# Nanobody variants against a tetratricopeptide repeat protein

Target, a tetratricopeptide repeat protein: MRYERAHGGTEEYYSHGTPAERWERAQLFFGAREYTAAARVLAGLVEETPEQTGPRLLLARAYYHSAQLRRAETELRIIVERDPVEHYARLMLGRTLERQGRHTEAGPHLRIASALTGDFPQD

Starting nanobody: EVQLVESGGGLVQPGRSLTLSCAASGFTFSDYNMGWYRQAPGKQRELVAAIGSRVTLYADSVKGRFTISRDNAKNSIYLQMNSLRPEDTALYYCAAIGPDFSDDTYWGQGTQVTVSS

Predicted complex (target, then binder):
Amino acid sequence: MRYERAHGGTEEYYSHGTPAERWERAQLFFGAREYTAAARVLAGLVEETPEQTGPRLLLARAYYHSAQLRRAETELRIIVERDPVEHYARLMLGRTLERQGRHTEAGPHLRIASALTGDFPQD
Amino acid sequence: EVQLVESGGGLVQPGRSLTLSCAASGFTFSDYNMGWYRQAPGKQRELVAAIGSRVTLYADSVKGRFTISRDNAKNSIYLQMNSLRPEDTALYYCAAIGPDFSDDTYWGQGTQVTVSS
Repeated sequence: MRYERAHGGTEEYYSHGTPAERWERAQLFFGAREYTAAARVLAGLVEETPEQTGPRLLLARAYYHSAQLRRAETELRIIVERDPVEHYARLMLGRTLERQGRHTEAGPHLRIASALTGDFPQD
Repeated sequence: EVQLVESGGGLVQPGRSLTLSCAASGFTFSDYNMGWYRQAPGKQRELVAAIGSRVTLYADSVKGRFTISRDNAKNSIYLQMNSLRPEDTALYYCAAIGPDFSDDTYWGQGTQVTVSS
């Protein structure tokens, strides 16, 4: 079946292929800075395998870089709730809150992320 | 240490062909998605083509003219550029694209392609 030959942003294009192929396609879109396209592919993967942190984290990053900050926050809170010591999700949650102007809320997450990596503020 | 070394750039006439190569070292090559990017003077860096283990992606401007390929045994990717146009003139970069939590994308130094009469 050769759905890849179809041109345009149809539902078939974003949902085509095996989960492994869609994961690769999302990674290629993300690396190309096509964040909205990456998010469309990743949202489907997350729906199908909601327990997997990898697709969910990349989805949150795609939302973050495409300025869909509330959507990014939603996905990041799910990751952090599941694994409170996932340092990168904690860092991204703090950054996402900062971009929303919620600095008081962001601070604790950023400090926890620094503690988990061993990186301490210079000041 | 990660290294990406591009080669194959040069000056060619419109309508001609070039093949770019990128040799990679310092990481497990088969685990990475790879890509070619280009930057013309005064413009932002843009994707040309990307390749995973079974999926490719092309910019619309090069689709049908350029072909990306990879050889995991040689830790290399290639870009076959056919029907070159003056607007393809740019510095071409090899990239190793890592979607991990560290946000690491590794870049080569670039190889110049100039398409001119």

The site is largely helical. The binder's CDR2 loop lies against target Glu21, Glu24, Arg25, Leu28 and Phe29. CDR1 meets target Gln27 and Leu28, the framework meets Gly31 and Ala32, and CDR3 reaches Arg61 and Tyr88. Numbering is sequential along each chain, not an antibody scheme.

All structures and effects on binding here come from computation rather than experiment. Each variant is compared with its parent, the best design so far.

## V55R

What happens when arginine replaces this CDR2 valine?

Prediction: The variant ranks lower. Binder Val55 rests against target Glu21, Glu24, Arg25 and Leu28. Arginine may be too long to fit, despite the nearby acids, but no reliable pose is available to check this.

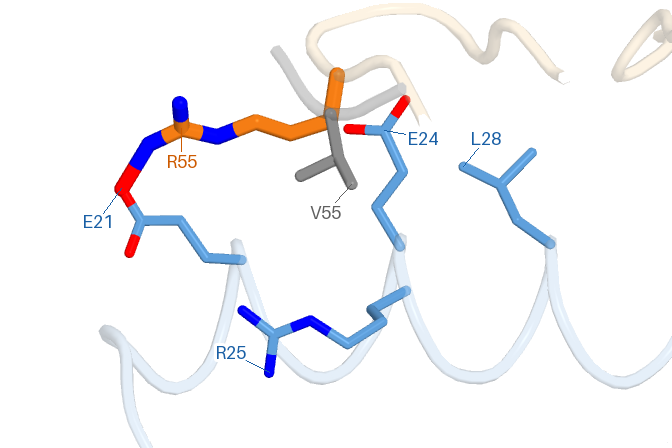
V55R, with the old side chain gray, the new one orange, and target Glu21, Glu24, Arg25 and Leu28 blue. Here and below, any dashes link polar atoms that lie close in one sampled model; the text follows the consensus of the predictions, so the two can differ.

## D103I

How does isoleucine fare in place of this CDR3 aspartate?

Prediction: The ranking is about level, and the parent stays. A salt bridge to target Arg61 and a hydrogen bond to Tyr88 disappear, and the binder shifts. The contacts do not explain why this costs so little.

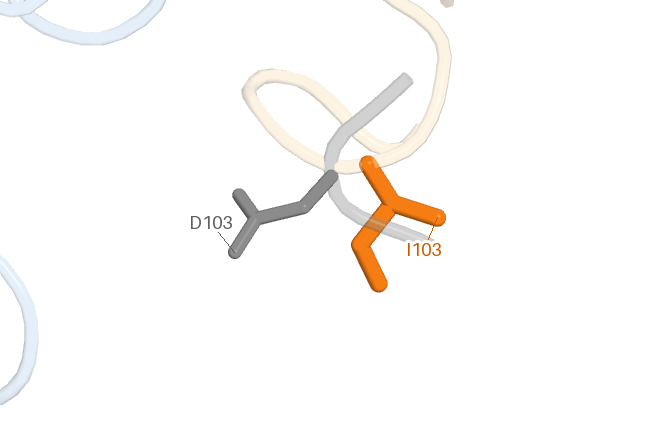
D103I, with the parent superimposed on the new pose.

## F101V

What does valine do at this aromatic CDR3 position?

Prediction: It is predicted to be tolerated, but is not kept. Binder Phe101 lies against target Tyr88, a contact that may contribute little, although the variant's pose is uncertain.

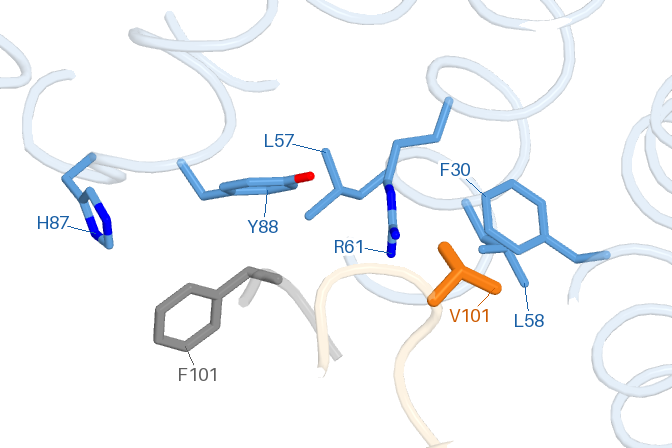
F101V overlaid on the parent's pose, near target Leu57, Arg61 and Tyr88.

## D100Y

How does tyrosine compare with aspartate here in CDR3?

Prediction: The modelled interface improves, and D100Y is carried forward. Binder Asp100 only grazes target Arg61. Tyr100 settles against target Trp23, Gly54 and Leu58 and makes a backbone hydrogen bond to Arg61. A broad ring probably suits this nonpolar patch, where glycine leaves room.

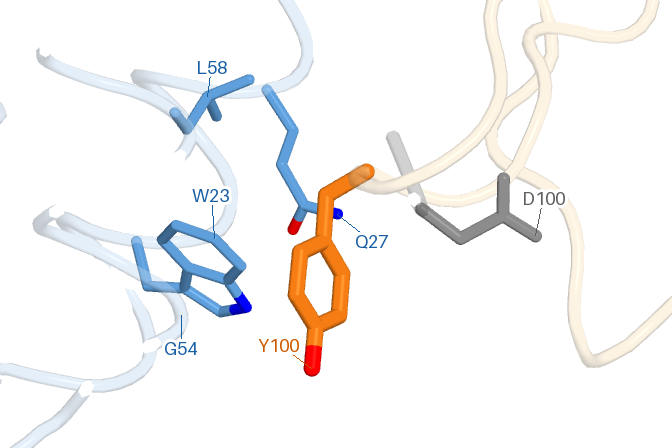
D100Y beside target Trp23, Gln27, Gly54 and Leu58.

## F101Y

What follows from adding a hydroxyl to the neighbouring ring?

Prediction: This variant ranks higher and becomes the parent. Binder Phe101 presses on target Leu57, whereas Tyr101 merely brushes it. The benefit may be indirect: binder Tyr100 now reaches that leucine, while Ser102 and Asp103 gain hydrogen bonds to target Arg61 and Tyr88, respectively.

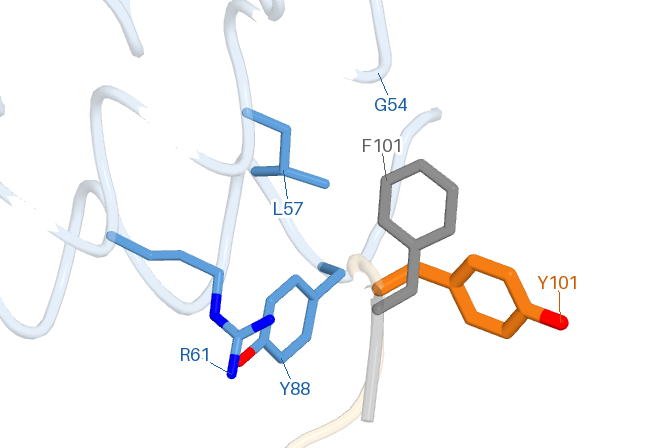
F101Y near target Gly54, Leu57, Arg61 and Tyr88.

## Y100L

How does leucine compare with binder Tyr100?

Prediction: The modelled interface deteriorates sharply. Leucine still touches target Trp23 and Leu58 but loses Gly54, Leu57 and the bond to Arg61. Hydrophobicity alone apparently cannot replace the ring's reach and flat shape.

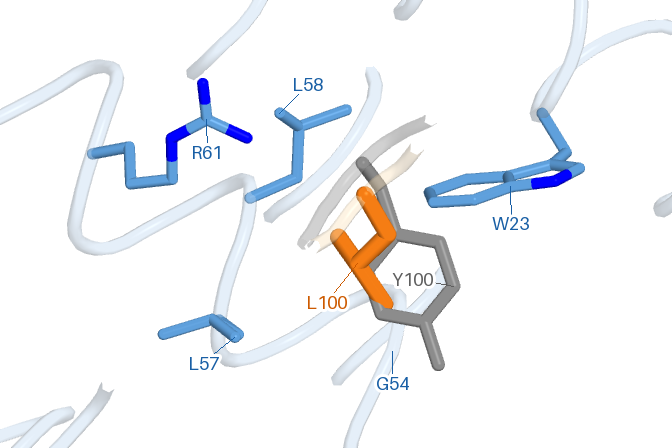
Y100L with target Trp23, Gly54, Leu57, Leu58 and Arg61.

## L57V

What happens when this CDR2 leucine is shortened?

Prediction: Predicted binding is weaker. Valine keeps target Leu28 and Phe29 but trades Tyr3 for Arg25. The binder shifts, losing backbone hydrogen bonds to target Glu24 and Arg61, so leucine may help set its seating.

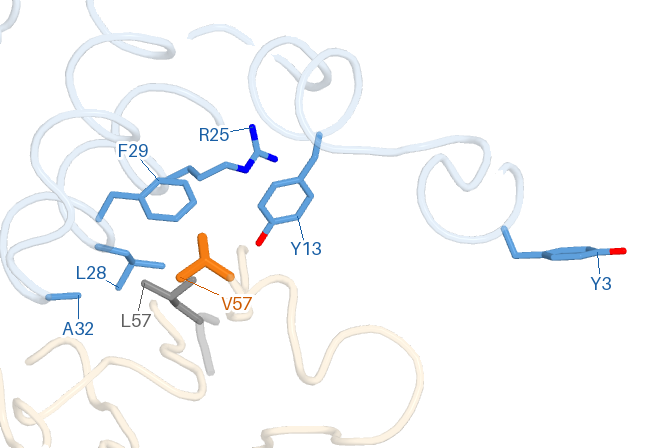
L57V among target Tyr3, Arg25, Leu28 and Phe29.

## A59L

What does a larger side chain do at this end of CDR2?

Prediction: The variant ranks far higher and is kept. Binder Ala59 has no lasting contact, while Leu59 reaches Arg2 and Tyr3 in the target's N-terminal loop. Binder Glu46 gains a salt bridge to target Arg2, and binder Leu47 and Asn33 gain hydrogen bonds to Tyr3 and Gln27, respectively. Leucine plausibly helps hold the loop against the framework.

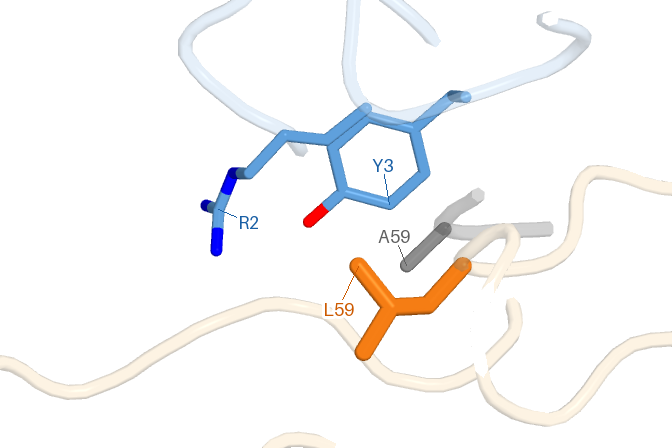
A59L beside target Arg2 and Tyr3.

## V55G+Y100G

What is the effect of glycine in both CDR2 and CDR3?

Prediction: The pair is predicted to be severely damaging. It removes side chains that cover the target patches around Leu28 and Trp23, and may loosen both loops. The variant cannot be placed reliably, and neither substitution can be singled out.

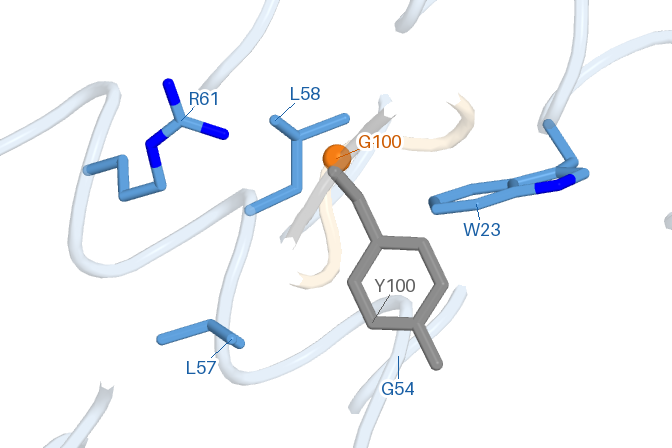
Y100G with target Trp23, Gly54, Leu57, Leu58 and Arg61.

## Y100F

What happens when binder Tyr100 becomes phenylalanine?

Prediction: It ranks lower. Phenylalanine touches the same target residues and retains the backbone bond to Arg61. The hydroxyl seems to matter, for reasons the contacts do not reveal.

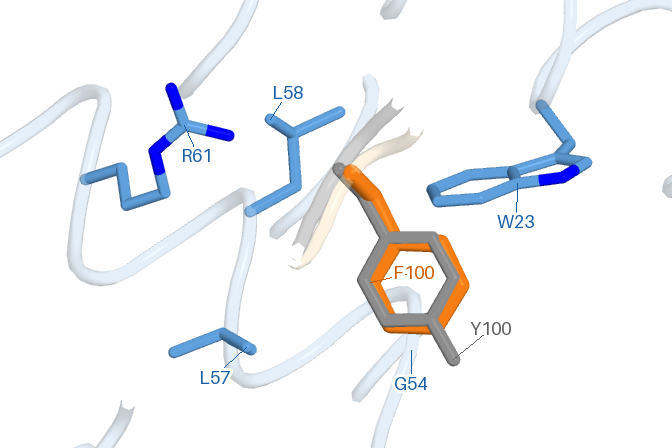
Y100F against target Trp23, Gly54, Leu57, Leu58 and Arg61.

## Y100R

How does a positive charge fare at the same position?

Prediction: Predicted binding is much weaker. Arginine finds no stable partner, and binder Glu46 and Leu59 lose target Arg2. The charge probably suits neither tyrosine's nonpolar patch nor nearby target Arg61.

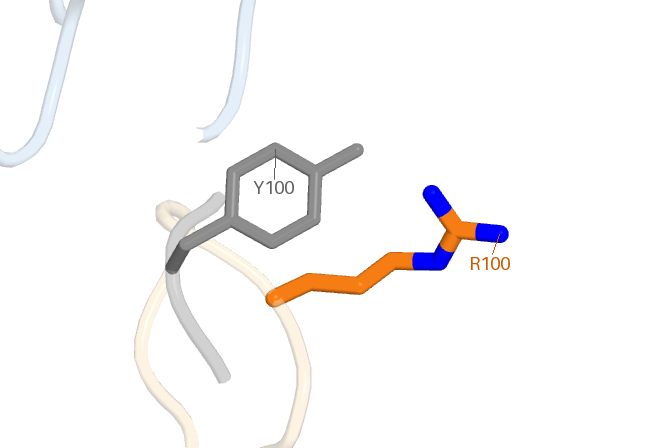
Y100R, with the parent superimposed on the new pose.

## I51N+L57F

What do asparagine and phenylalanine do together in CDR2?

Prediction: The modelled interface deteriorates greatly. Binder position 51 loses its faint contact with target Leu28, and position 57 exchanges target Tyr3 and Glu4 for Ala32. Polar links to target Arg2, Tyr3 and Gln27 also vanish. The ring may displace the target loop, or asparagine may unsettle the binder's fold.

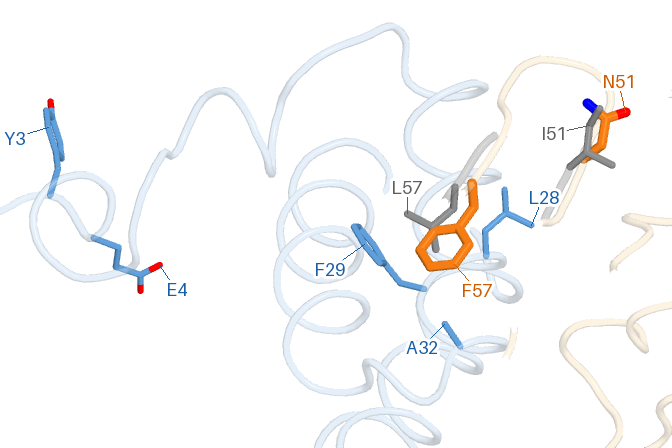
I51N+L57F near target Tyr3, Glu4, Leu28, Phe29 and Ala32.

## N33F

How does an aromatic ring compare with this CDR1 amide?

Prediction: The variant ranks far lower. Binder Asn33 hydrogen-bonds to target Gln27 and touches Leu28. Phenylalanine touches both, plus Glu24, but cannot make that bond, suggesting that a small polar partner matters more than added bulk.

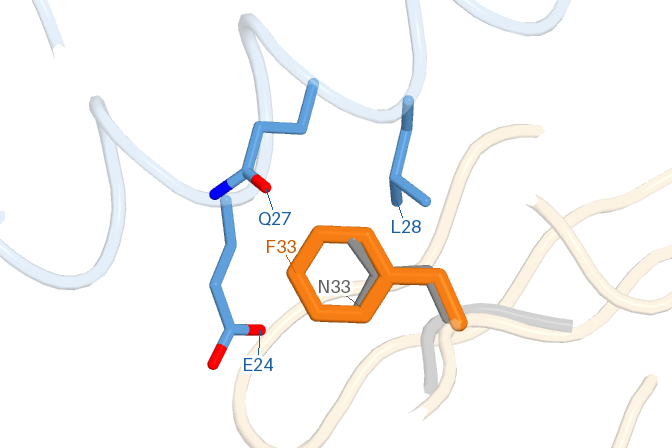
N33F beside target Glu24, Gln27 and Leu28.

## S53N+R54M

What comes of changing these adjacent CDR2 residues?

Prediction: The pair is predicted to be advantageous and is carried forward. Both positions keep their backbone hydrogen bonds to target Glu24, and methionine covers Ala20, Glu21 and Glu24 as arginine does. Serine's side-chain bond and arginine's salt bridge to Glu24 are lost, so they appear dispensable. The contacts neither explain the gain nor assign it to one substitution.

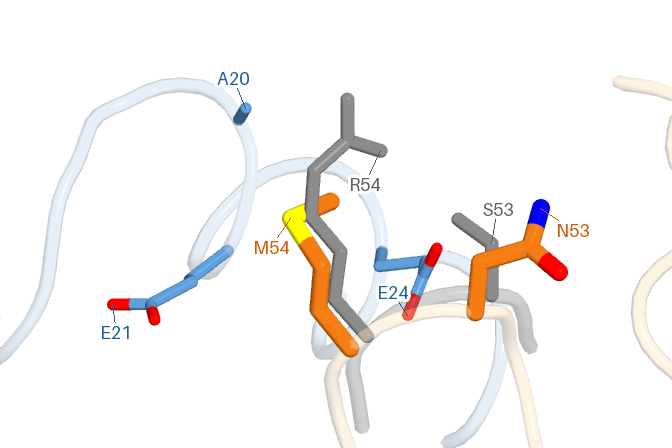
S53N+R54M with target Ala20, Glu21 and Glu24.

## Y101E

How does glutamate fare in CDR3, near target Arg61?

Prediction: Predicted binding is weaker. Glutamate contacts target Leu57, Arg61 and Tyr88 more closely than tyrosine does. However, binder Pro99 and Ser102 lose their backbone bonds to Arg61, and Asp103 its bond to Tyr88. Disturbing this network may outweigh the extra packing.

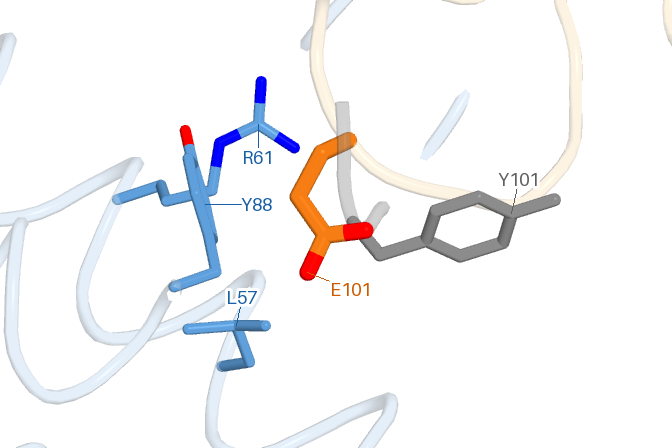
Y101E near target Leu57, Arg61 and Tyr88.

## D103I

What does this substitution do in the current parent?

Prediction: Here it ranks lower. Binder Asp103 forms salt bridges with target Arg61 and Arg95 and a hydrogen bond with Tyr88. Isoleucine touches only target Asp123, and neighbouring backbone bonds to Arg61 disappear. Since the same substitution is tolerated in the starting design, aspartate's value probably depends on the surrounding network.

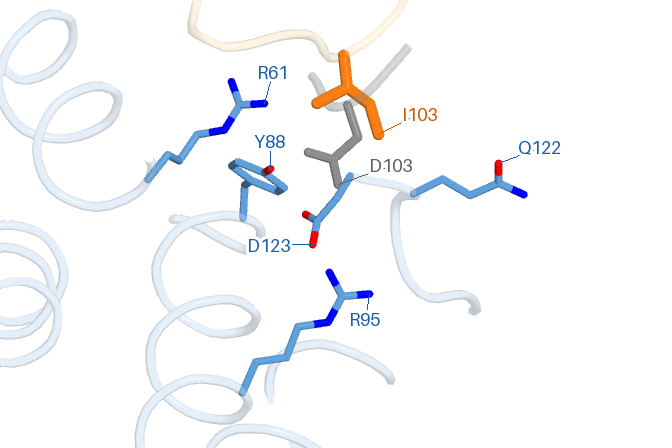
D103I with target Arg61, Tyr88, Arg95 and Asp123.

## L57F+Y58D

What happens with a ring and an acid side by side in CDR2?

Prediction: The modelled interface deteriorates. Binder Phe57 gains target Ala32 but loses Tyr3, and Asp58 lacks tyrosine's light contact with target Arg2 and Tyr3. Binder Glu46 and Leu47 also release that loop. Both L57F variants lose these framework bonds, which casts suspicion on the ring, although neither isolates it.

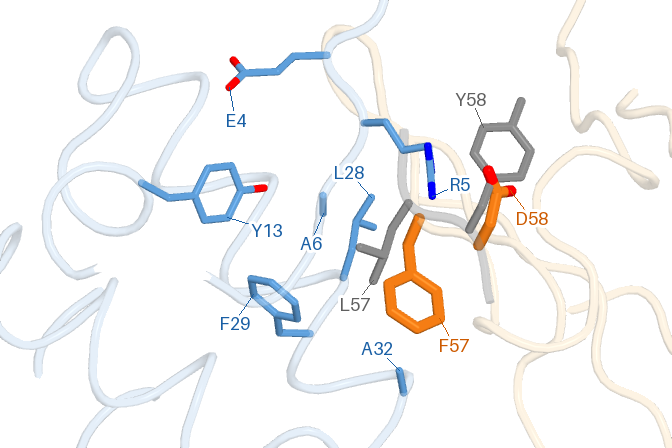
L57F+Y58D near target Glu4, Leu28, Phe29 and Ala32.

## The highest-ranking design

D100Y+F101Y+A59L+S53N+R54M ranks far above the start and has a confidently modelled interface.

Final nanobody: EVQLVESGGGLVQPGRSLTLSCAASGFTFSDYNMGWYRQAPGKQRELVAAIGNMVTLYLDSVKGRFTISRDNAKNSIYLQMNSLRPEDTALYYCAAIGPYYSDDTYWGQGTQVTVSS

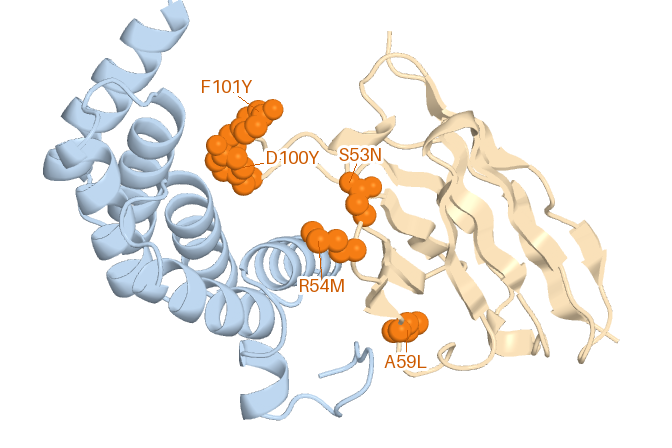
The final complex, with the target pale blue, the binder pale orange and the substituted side chains as orange spheres.

## What this target wants from a binder

The predictions favor tyrosine at binder position 100, covering target Trp23, Gly54, Leu57 and Leu58, and leucine at 59, joining the framework against target Arg2 and Tyr3.

Around target Leu28, they favor the binder's aliphatic Val55 and Leu57, with polar Asn33 facing target Gln27. Binder Asn53 and Met54 are favored as a pair that preserves backbone bonds to target Glu24. In CDR3, Tyr101 and acidic Asp103 appear to support the network around target Arg61, Tyr88 and Arg95.

The predictions disfavor replacing binder Tyr100, even with phenylalanine, and placing arginine at 55, valine at 57, phenylalanine at 33 or glutamate at 101. They also disfavor both L57F combinations, and isoleucine at 103 once the CDR3 network has formed.